# Mutating a minibinder against a Streptomyces TIR domain-containing protein

The starting design is a helical, 67-residue minibinder modelled against a TIR domain-containing protein from Streptomyces. All structures and outcomes here come from computation, not experiment.

Target: MSRPRVFISFQIKDSWAREFFLEGVREIPGDFEIVDHSIRYPFDSGWKDKCRPRIADTHGTVVLVGATTFASAPVSWEIQQTLLQGNELIGIQVQDGEIYRIPDNLSRRNVMRWDFVRLSSLISAWV

Starting design: MSEAERFLRRIEEVIERLKRRGDPEGAEDFRDFAAEFRAVEEVLGEGYGLDEYKRAFEEMKRSYLRR

Predicted complex (target, then binder):
Amino acid sequence: MSRPRVFISFQIKDSWAREFFLEGVREIPGDFEIVDHSIRYPFDSGWKDKCRPRIADTHGTVVLVGATTFASAPVSWEIQQTLLQGNELIGIQVQDGEIYRIPDNLSRRNVMRWDFVRLSSLISAWV
Amino acid sequence: MSEAERFLRRIEEVIERLKRRGDPEGAEDFRDFAAEFRAVEEVLGEGYGLDEYKRAFEEMKRSYLRR
Repeated sequence: MSRPRVFISFQIKDSWAREFFLEGVREIPGDFEIVDHSIRYPFDSGWKDKCRPRIADTHGTVVLVGATTFASAPVSWEIQQTLLQGNELIGIQVQDGEIYRIPDNLSRRNVMRWDFVRLSSLISAWV
Repeated sequence: MSEAERFLRRIEEVIERLKRRGDPEGAEDFRDFAAEFRAVEEVLGEGYGLDEYKRAFEEMKRSYLRR
């Protein structure tokens, strides 16, 4: 059984959401596992050259949509690389009770709220 | 001048330093970083997350100005 390789795209201020995602995935019953290929903000010099092959080596990208994610050039770039590779996309509205503006290159059809049962189903199908 | 405005000026100084040493890609990365912080301030309030952004800035600066 293959493990999905996932890129996690997020802003500095939403690092809590990345931790919440990783914790929630670990709590899913069964053999659902991911290989986390996320990069951390702040980046090293030349980060795009390092990031491009990481995204290419993933099955898809999970975008964590916080209040200002729509304005993040790095997040938009990571989404664009995912699209160019033909890889999968899921966006997650990270704050219950909020509907934040999403990056212009992220389709609303790919955006959901926290639902780890549904996430595991969707991400498992990426493989 | 507010602490957030002083911080943005420090980012601009690094941008200019990177341009002078011939690293326009590095300068662009710091411009994007500043723009993100400005968007955070516009949406969430002046100085929101400033300490976290300052720490990120120092880490980035170390990487880009290592030479």

Binder helix 2 places D32 against target A73, hydrogen bonds through E36 to target Q11, and rests V40, V43 and L44 on the patch around target K13, A67 and T68. On helix 3, E52 and Y53 meet target I12, M60 meets target P42, and S63 and Y64 hydrogen bond to the backbone of target S45 and D44, respectively.

Each variant is built on and compared with the reference, the best design so far. All mutations are in the binder.

## 1. E36I+S63R

The binder is altered by E36I+S63R, and its predicted grip loosens greatly. No reliable pose emerges. Isoleucine cannot make E36's hydrogen bond to target Q11, and arginine may be too bulky where S63 bonds to the target S45 backbone. Either could be responsible.

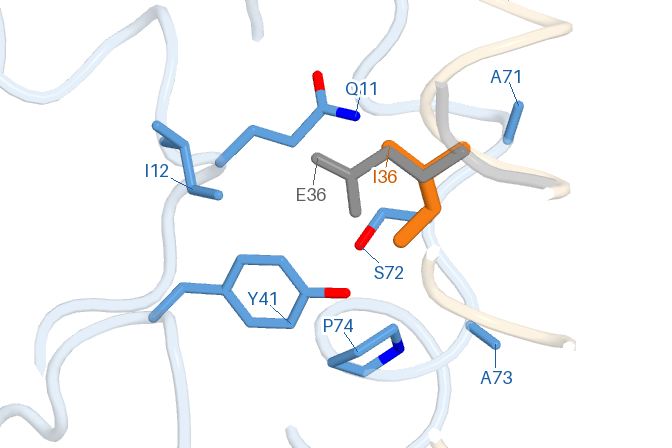
E36I overlaid on the earlier pose near target Q11, Y41 and S72, with the old side chain gray, the new one orange and target residues blue. Throughout, dashed lines are the polar contacts of just the one model drawn; the text goes by what most predictions agree on, which may be fewer bonds.

## 2. E36D

Our model suggests that E36D severely hinders recognition of the target. Again the binder's placement is uncertain. Aspartate keeps the charge but is one methylene shorter, so the hydrogen bond to target Q11 probably depends on glutamate's reach.

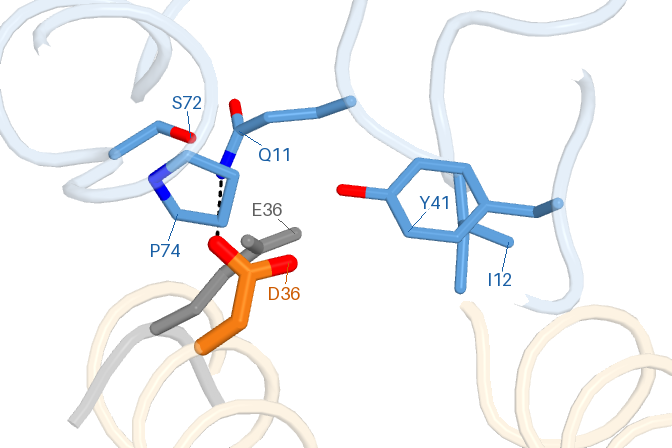
E36D near target Q11, Y41 and S72.

## 3. A56M

With A56M, the interface is likely better than the reference's. On helix 3, alanine grazes target I12 and P42, while methionine grazes I12 and F43. The pose shifts: binder E36 trades packing on target Q11 for A71 and S72, V43 moves from target T68 to F70, and V40 leaves target K13. Since M56 itself makes little contact, the gain may come from this reseating. A56M is carried forward.

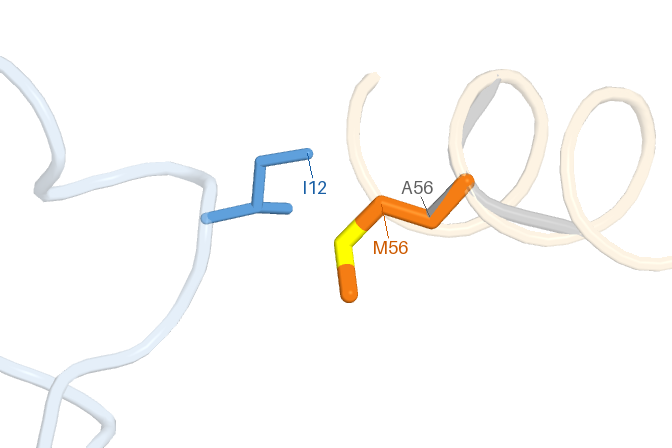
A56M beside target I12, with the old binder overlaid on the new pose.

## 4. M60L

M60L sharply weakens the binder's predicted hold. M60 lies against target F43, whereas leucine meets Y41. The pose shifts again, undoing the recent contacts with target F70, A71 and S72. Both side chains are hydrophobic, so methionine's flexible, unbranched shape may be what suits this spot.

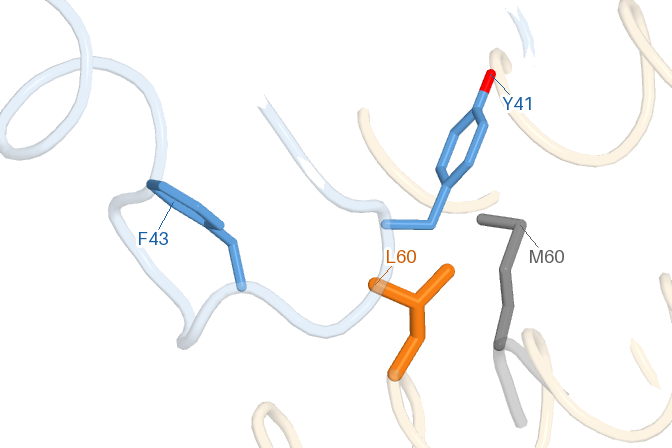
M60L beside target Y41 and F43.

## 5. V40Y+Y53T

Modelling suggests that V40Y+Y53T strongly impairs recognition. Y40 keeps valine's contact with target T68 and adds F70, while T53 loses a faint touch on target Q11. New hydrogen bonds also form to target D44 and S45, so the contacts do not explain the decline.

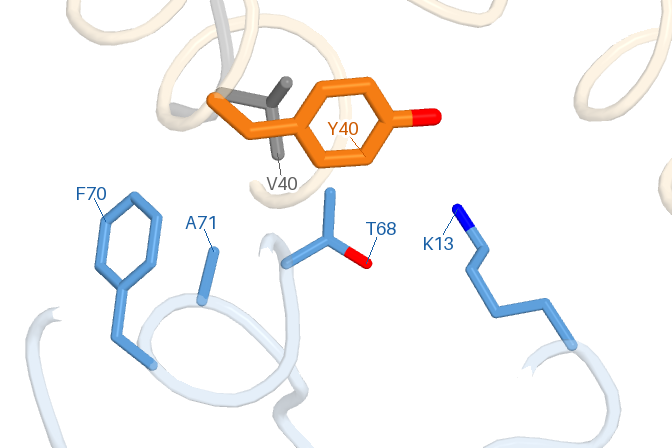
V40Y among target K13, T68, F70 and A71.

## 6. G49Y+E59H

The interface of G49Y+E59H is expected to improve on the reference's. Neither helix 3 position had a lasting contact. Now Y49 lies against target K13, whose long aliphatic stem suits an aromatic ring, and H59 hydrogen bonds to target D44, where glutamate would face a like charge. Binder L44 also gains target K13, and V43 returns from target F70 to T68. Either mutation may help, and both are kept.

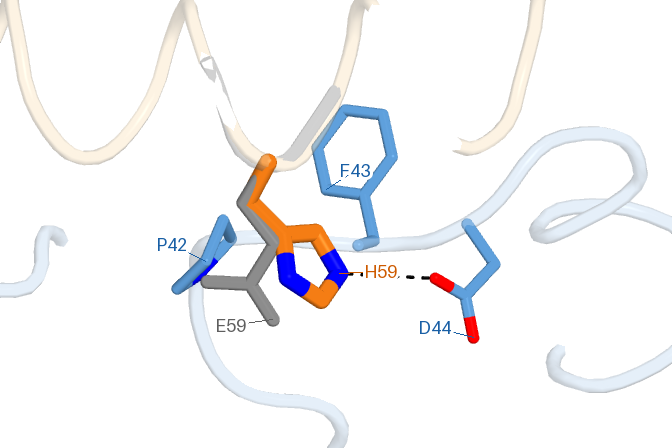
E59H near target P42, F43 and D44, with the old binder overlaid on the new pose.

## 7. D29L+F33I

After D29L+F33I, the modelled grip is much looser. On helix 2, D29 only brushes target W47 and K48. L29 settles against target F43 and W47, and I33 reaches F43, which F33 did not. These added contacts do not account for the result. Losing an acid near K48, or a ring that supports the binder's fold, might.

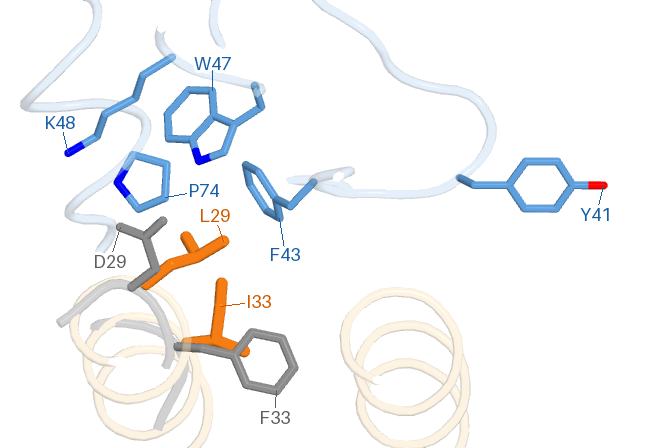
D29L+F33I near target F43, W47 and K48.

## 8. E36L+L44Q

Our model indicates that E36L+L44Q makes recognition far poorer. Leucine lies against target A71 and S72 but forfeits E36's hydrogen bonds to target Q11 and Y41. Q44 only skims target K13 and A67, where L44 sat against K13 and T68. Both the lost polar anchor and the thinner hydrophobic packing plausibly contribute.

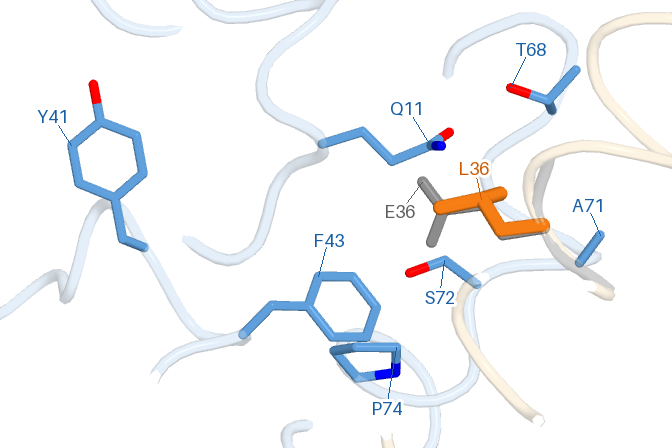
E36L near target Q11, Y41, A71 and S72.

## 9. E25L+V40A

For E25L+V40A, the predicted interface falls far below the reference's. No dependable pose is found. E25 lay just within reach of target K48, while V40 rested on target T68. Alanine may leave a gap there, though the lost charge could also matter.

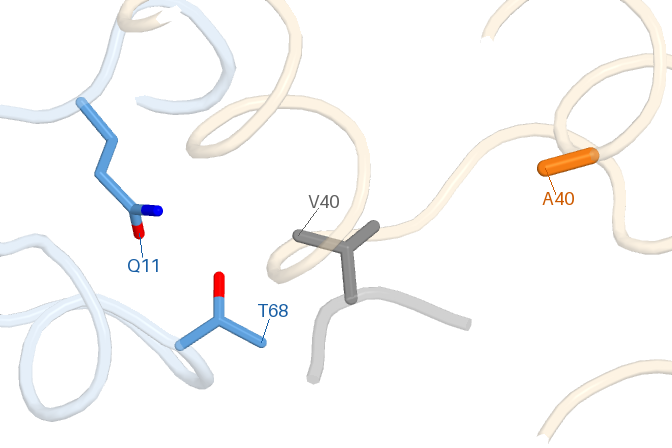
V40A overlaid on the earlier pose near target Q11 and T68.

## 10. E25R+Y64N

Introducing E25R+Y64N greatly relaxes the computed grip. R25 replaces a glancing contact with target K48 by a salt bridge to target D49. N64 stays against target S45 and bonds to the F43 backbone, but lacks tyrosine's packing on D44. Binder V43 and L44 also lose target T68 and K13, respectively. The new polar links apparently fail to compensate.

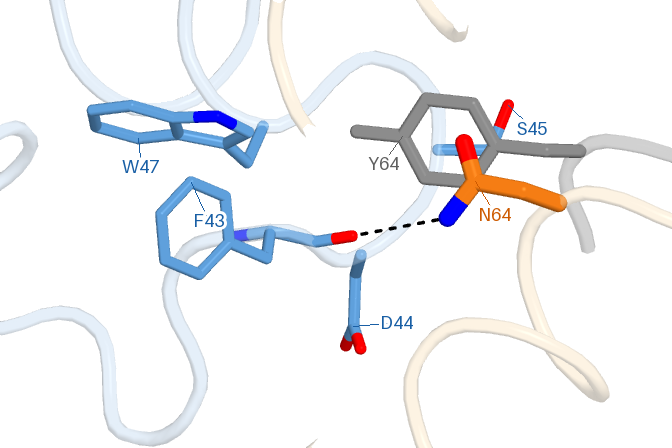
Y64N near target F43, D44, S45 and W47.

## 11. D32I

The model suggests that D32I substantially hampers recognition. Both side chains rest on target A73, so the contacts offer no explanation. This helix 2 position may be exposed enough to prefer a small, charged residue.

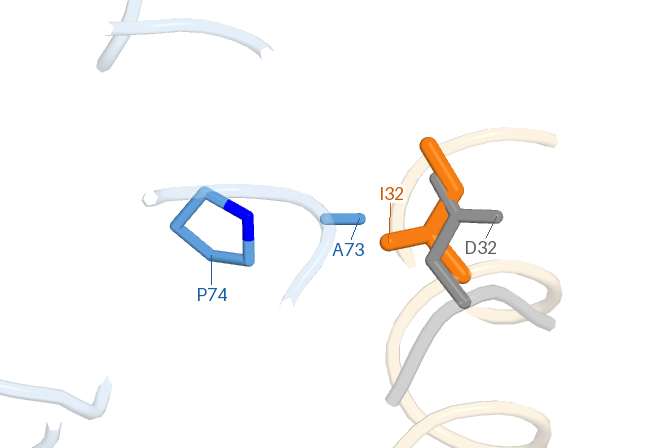
D32I beside target A73 and P74.

## 12. D29H+Y53I

With D29H+Y53I, the interface is likely much worse than the reference's. H29 skims target W47 and K48 as aspartate did, and I53 loses tyrosine's slight contact with target Q11. So little changes that the cause is unclear, although each position has also been mutated in an earlier unfavorable pair.

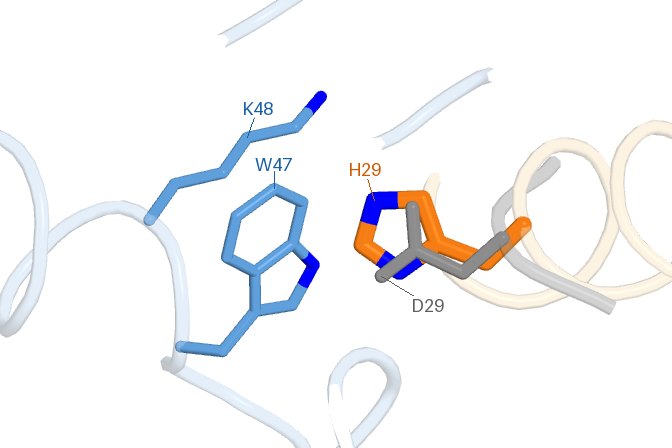
D29H near target W47 and K48.

## 13. S63H+Y64T

The binder receives S63H+Y64T, and its predicted hold slackens considerably. H63 still meets target D44 but lacks serine's hydrogen bond to the S45 backbone. T64 hardly reaches target S45, whereas tyrosine covered D44 and S45. Binder H59 loses its bond to D44 too. This loop seems to suit a small hydroxyl beside a broad ring.

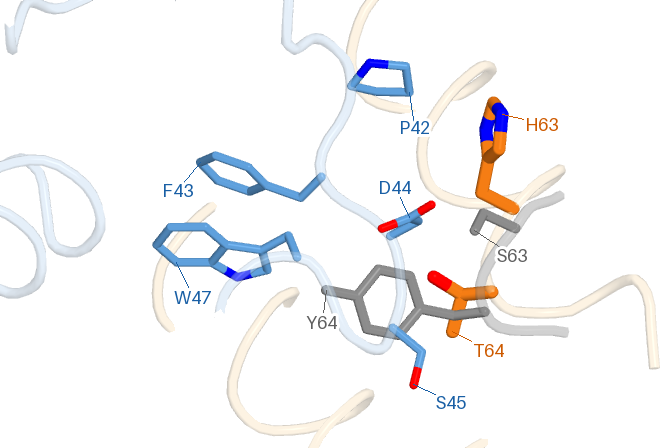
S63H+Y64T near target F43, D44 and S45.

## 14. Y49A+H59E

Our model suggests that Y49A+H59E badly disrupts recognition. A49 no longer reaches target K13, and E59 lies against target F43 instead of bonding to D44. Binder L44 also leaves K13, and S63 stops packing on D44. This nearly reverses variant 6, supporting the pair's value without separating its members.

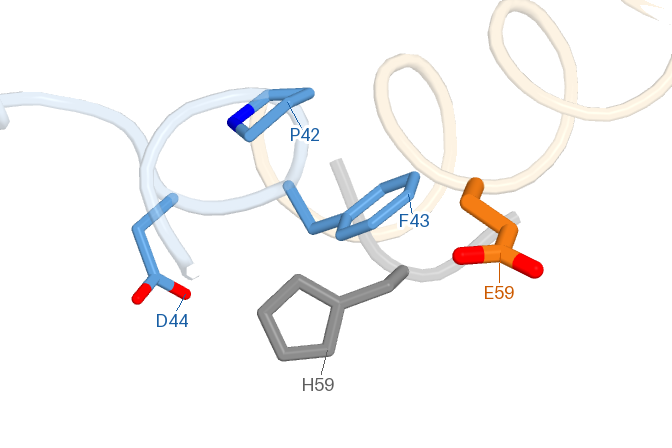
H59E near target P42, F43 and D44.

## 15. Y49S

The Y49S interface is predicted to be worse than the reference's. Serine only grazes target K13, and binder V43 and L44 lose target T68 and K13, despite a new salt bridge from binder D29 to target K48. This isolates a benefit of Y49. The decline is milder than in variant 14, hinting that H59 also helps, though serine and alanine are not equivalent.

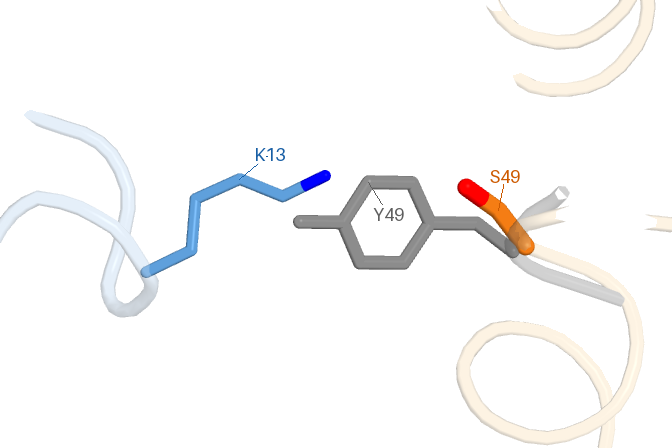
Y49S beside target K13, with the old binder overlaid on the new pose.

## 16. E52L+R55E

E52L+R55E tightens the binder's predicted grip. On helix 3, E52 scarcely meets target I12, while leucine nestles against I12 and K13, a sensible match for their nonpolar carbons. Position 55 has no persistent target contact before or after. Leucine is the likelier contributor, but neither mutation is tested alone. Both enter the reference.

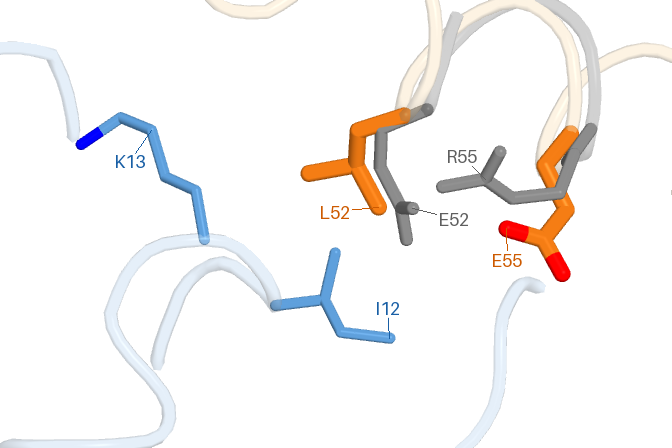
E52L+R55E near target I12 and K13.

## 17. E25G+E36K

Modelling indicates that E25G+E36K greatly obstructs recognition. The binder has no trustworthy pose. Lysine reverses the charge at position 36 and cannot accept a hydrogen bond from target Q11. Glycine removes an acid near target K48 and may also destabilize helix 2.

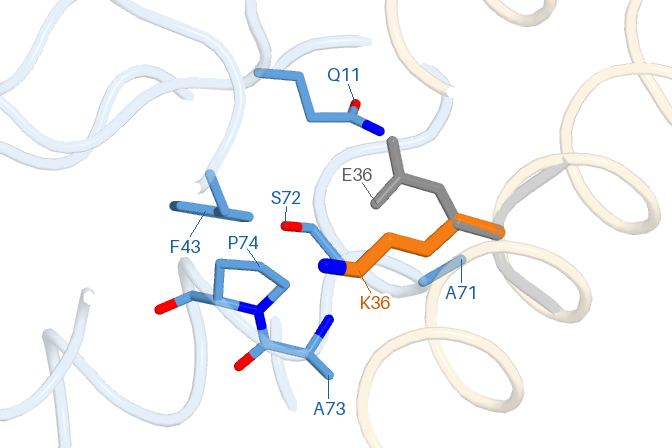
E36K overlaid on the earlier pose near target Q11, A71 and S72.

## The final design and what the target favors

The best design is variant 16, carrying G49Y+E52L+R55E+A56M+E59H, all on helix 3. Its interface is confidently modelled, and it is predicted to bind far better than the start.

Final design: MSEAERFLRRIEEVIERLKRRGDPEGAEDFRDFAAEFRAVEEVLGEGYYLDLYKEMFEHMKRSYLRR

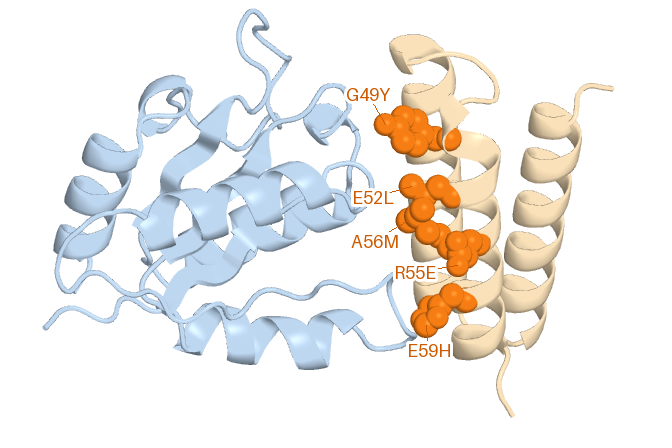
The final complex, with the target pale blue, the binder pale orange and side chains that differ from the start as orange spheres.

On binder helix 2, the predictions favor glutamate at 36, long enough to hydrogen bond to target Q11, and aspartate at 32 against target A73. Aliphatic V40, V43 and L44 cover the patch formed by target K13, A67, T68 and F70.

On helix 3, they favor substantial hydrophobic side chains around target I12 and K13: Y49, L52 and M56, the last also meeting target P42. The target's D44–S45 loop suits a hydrogen bond donor such as H59, a small hydroxyl at 63 and an aromatic ring at 64. The evidence is most direct at 32, 36, 49, 56 and 60, where mutations are tested singly.

The predictions argue against shortening or otherwise replacing E36, shrinking Y49, and introducing isoleucine at 32 or leucine at 60. Paired mutations also counsel caution in changing E25, D29, V40, Y53, S63 or Y64. Extra contacts alone are a poor guide, since several variants gain packing or polar bonds and are still predicted to bind much less well.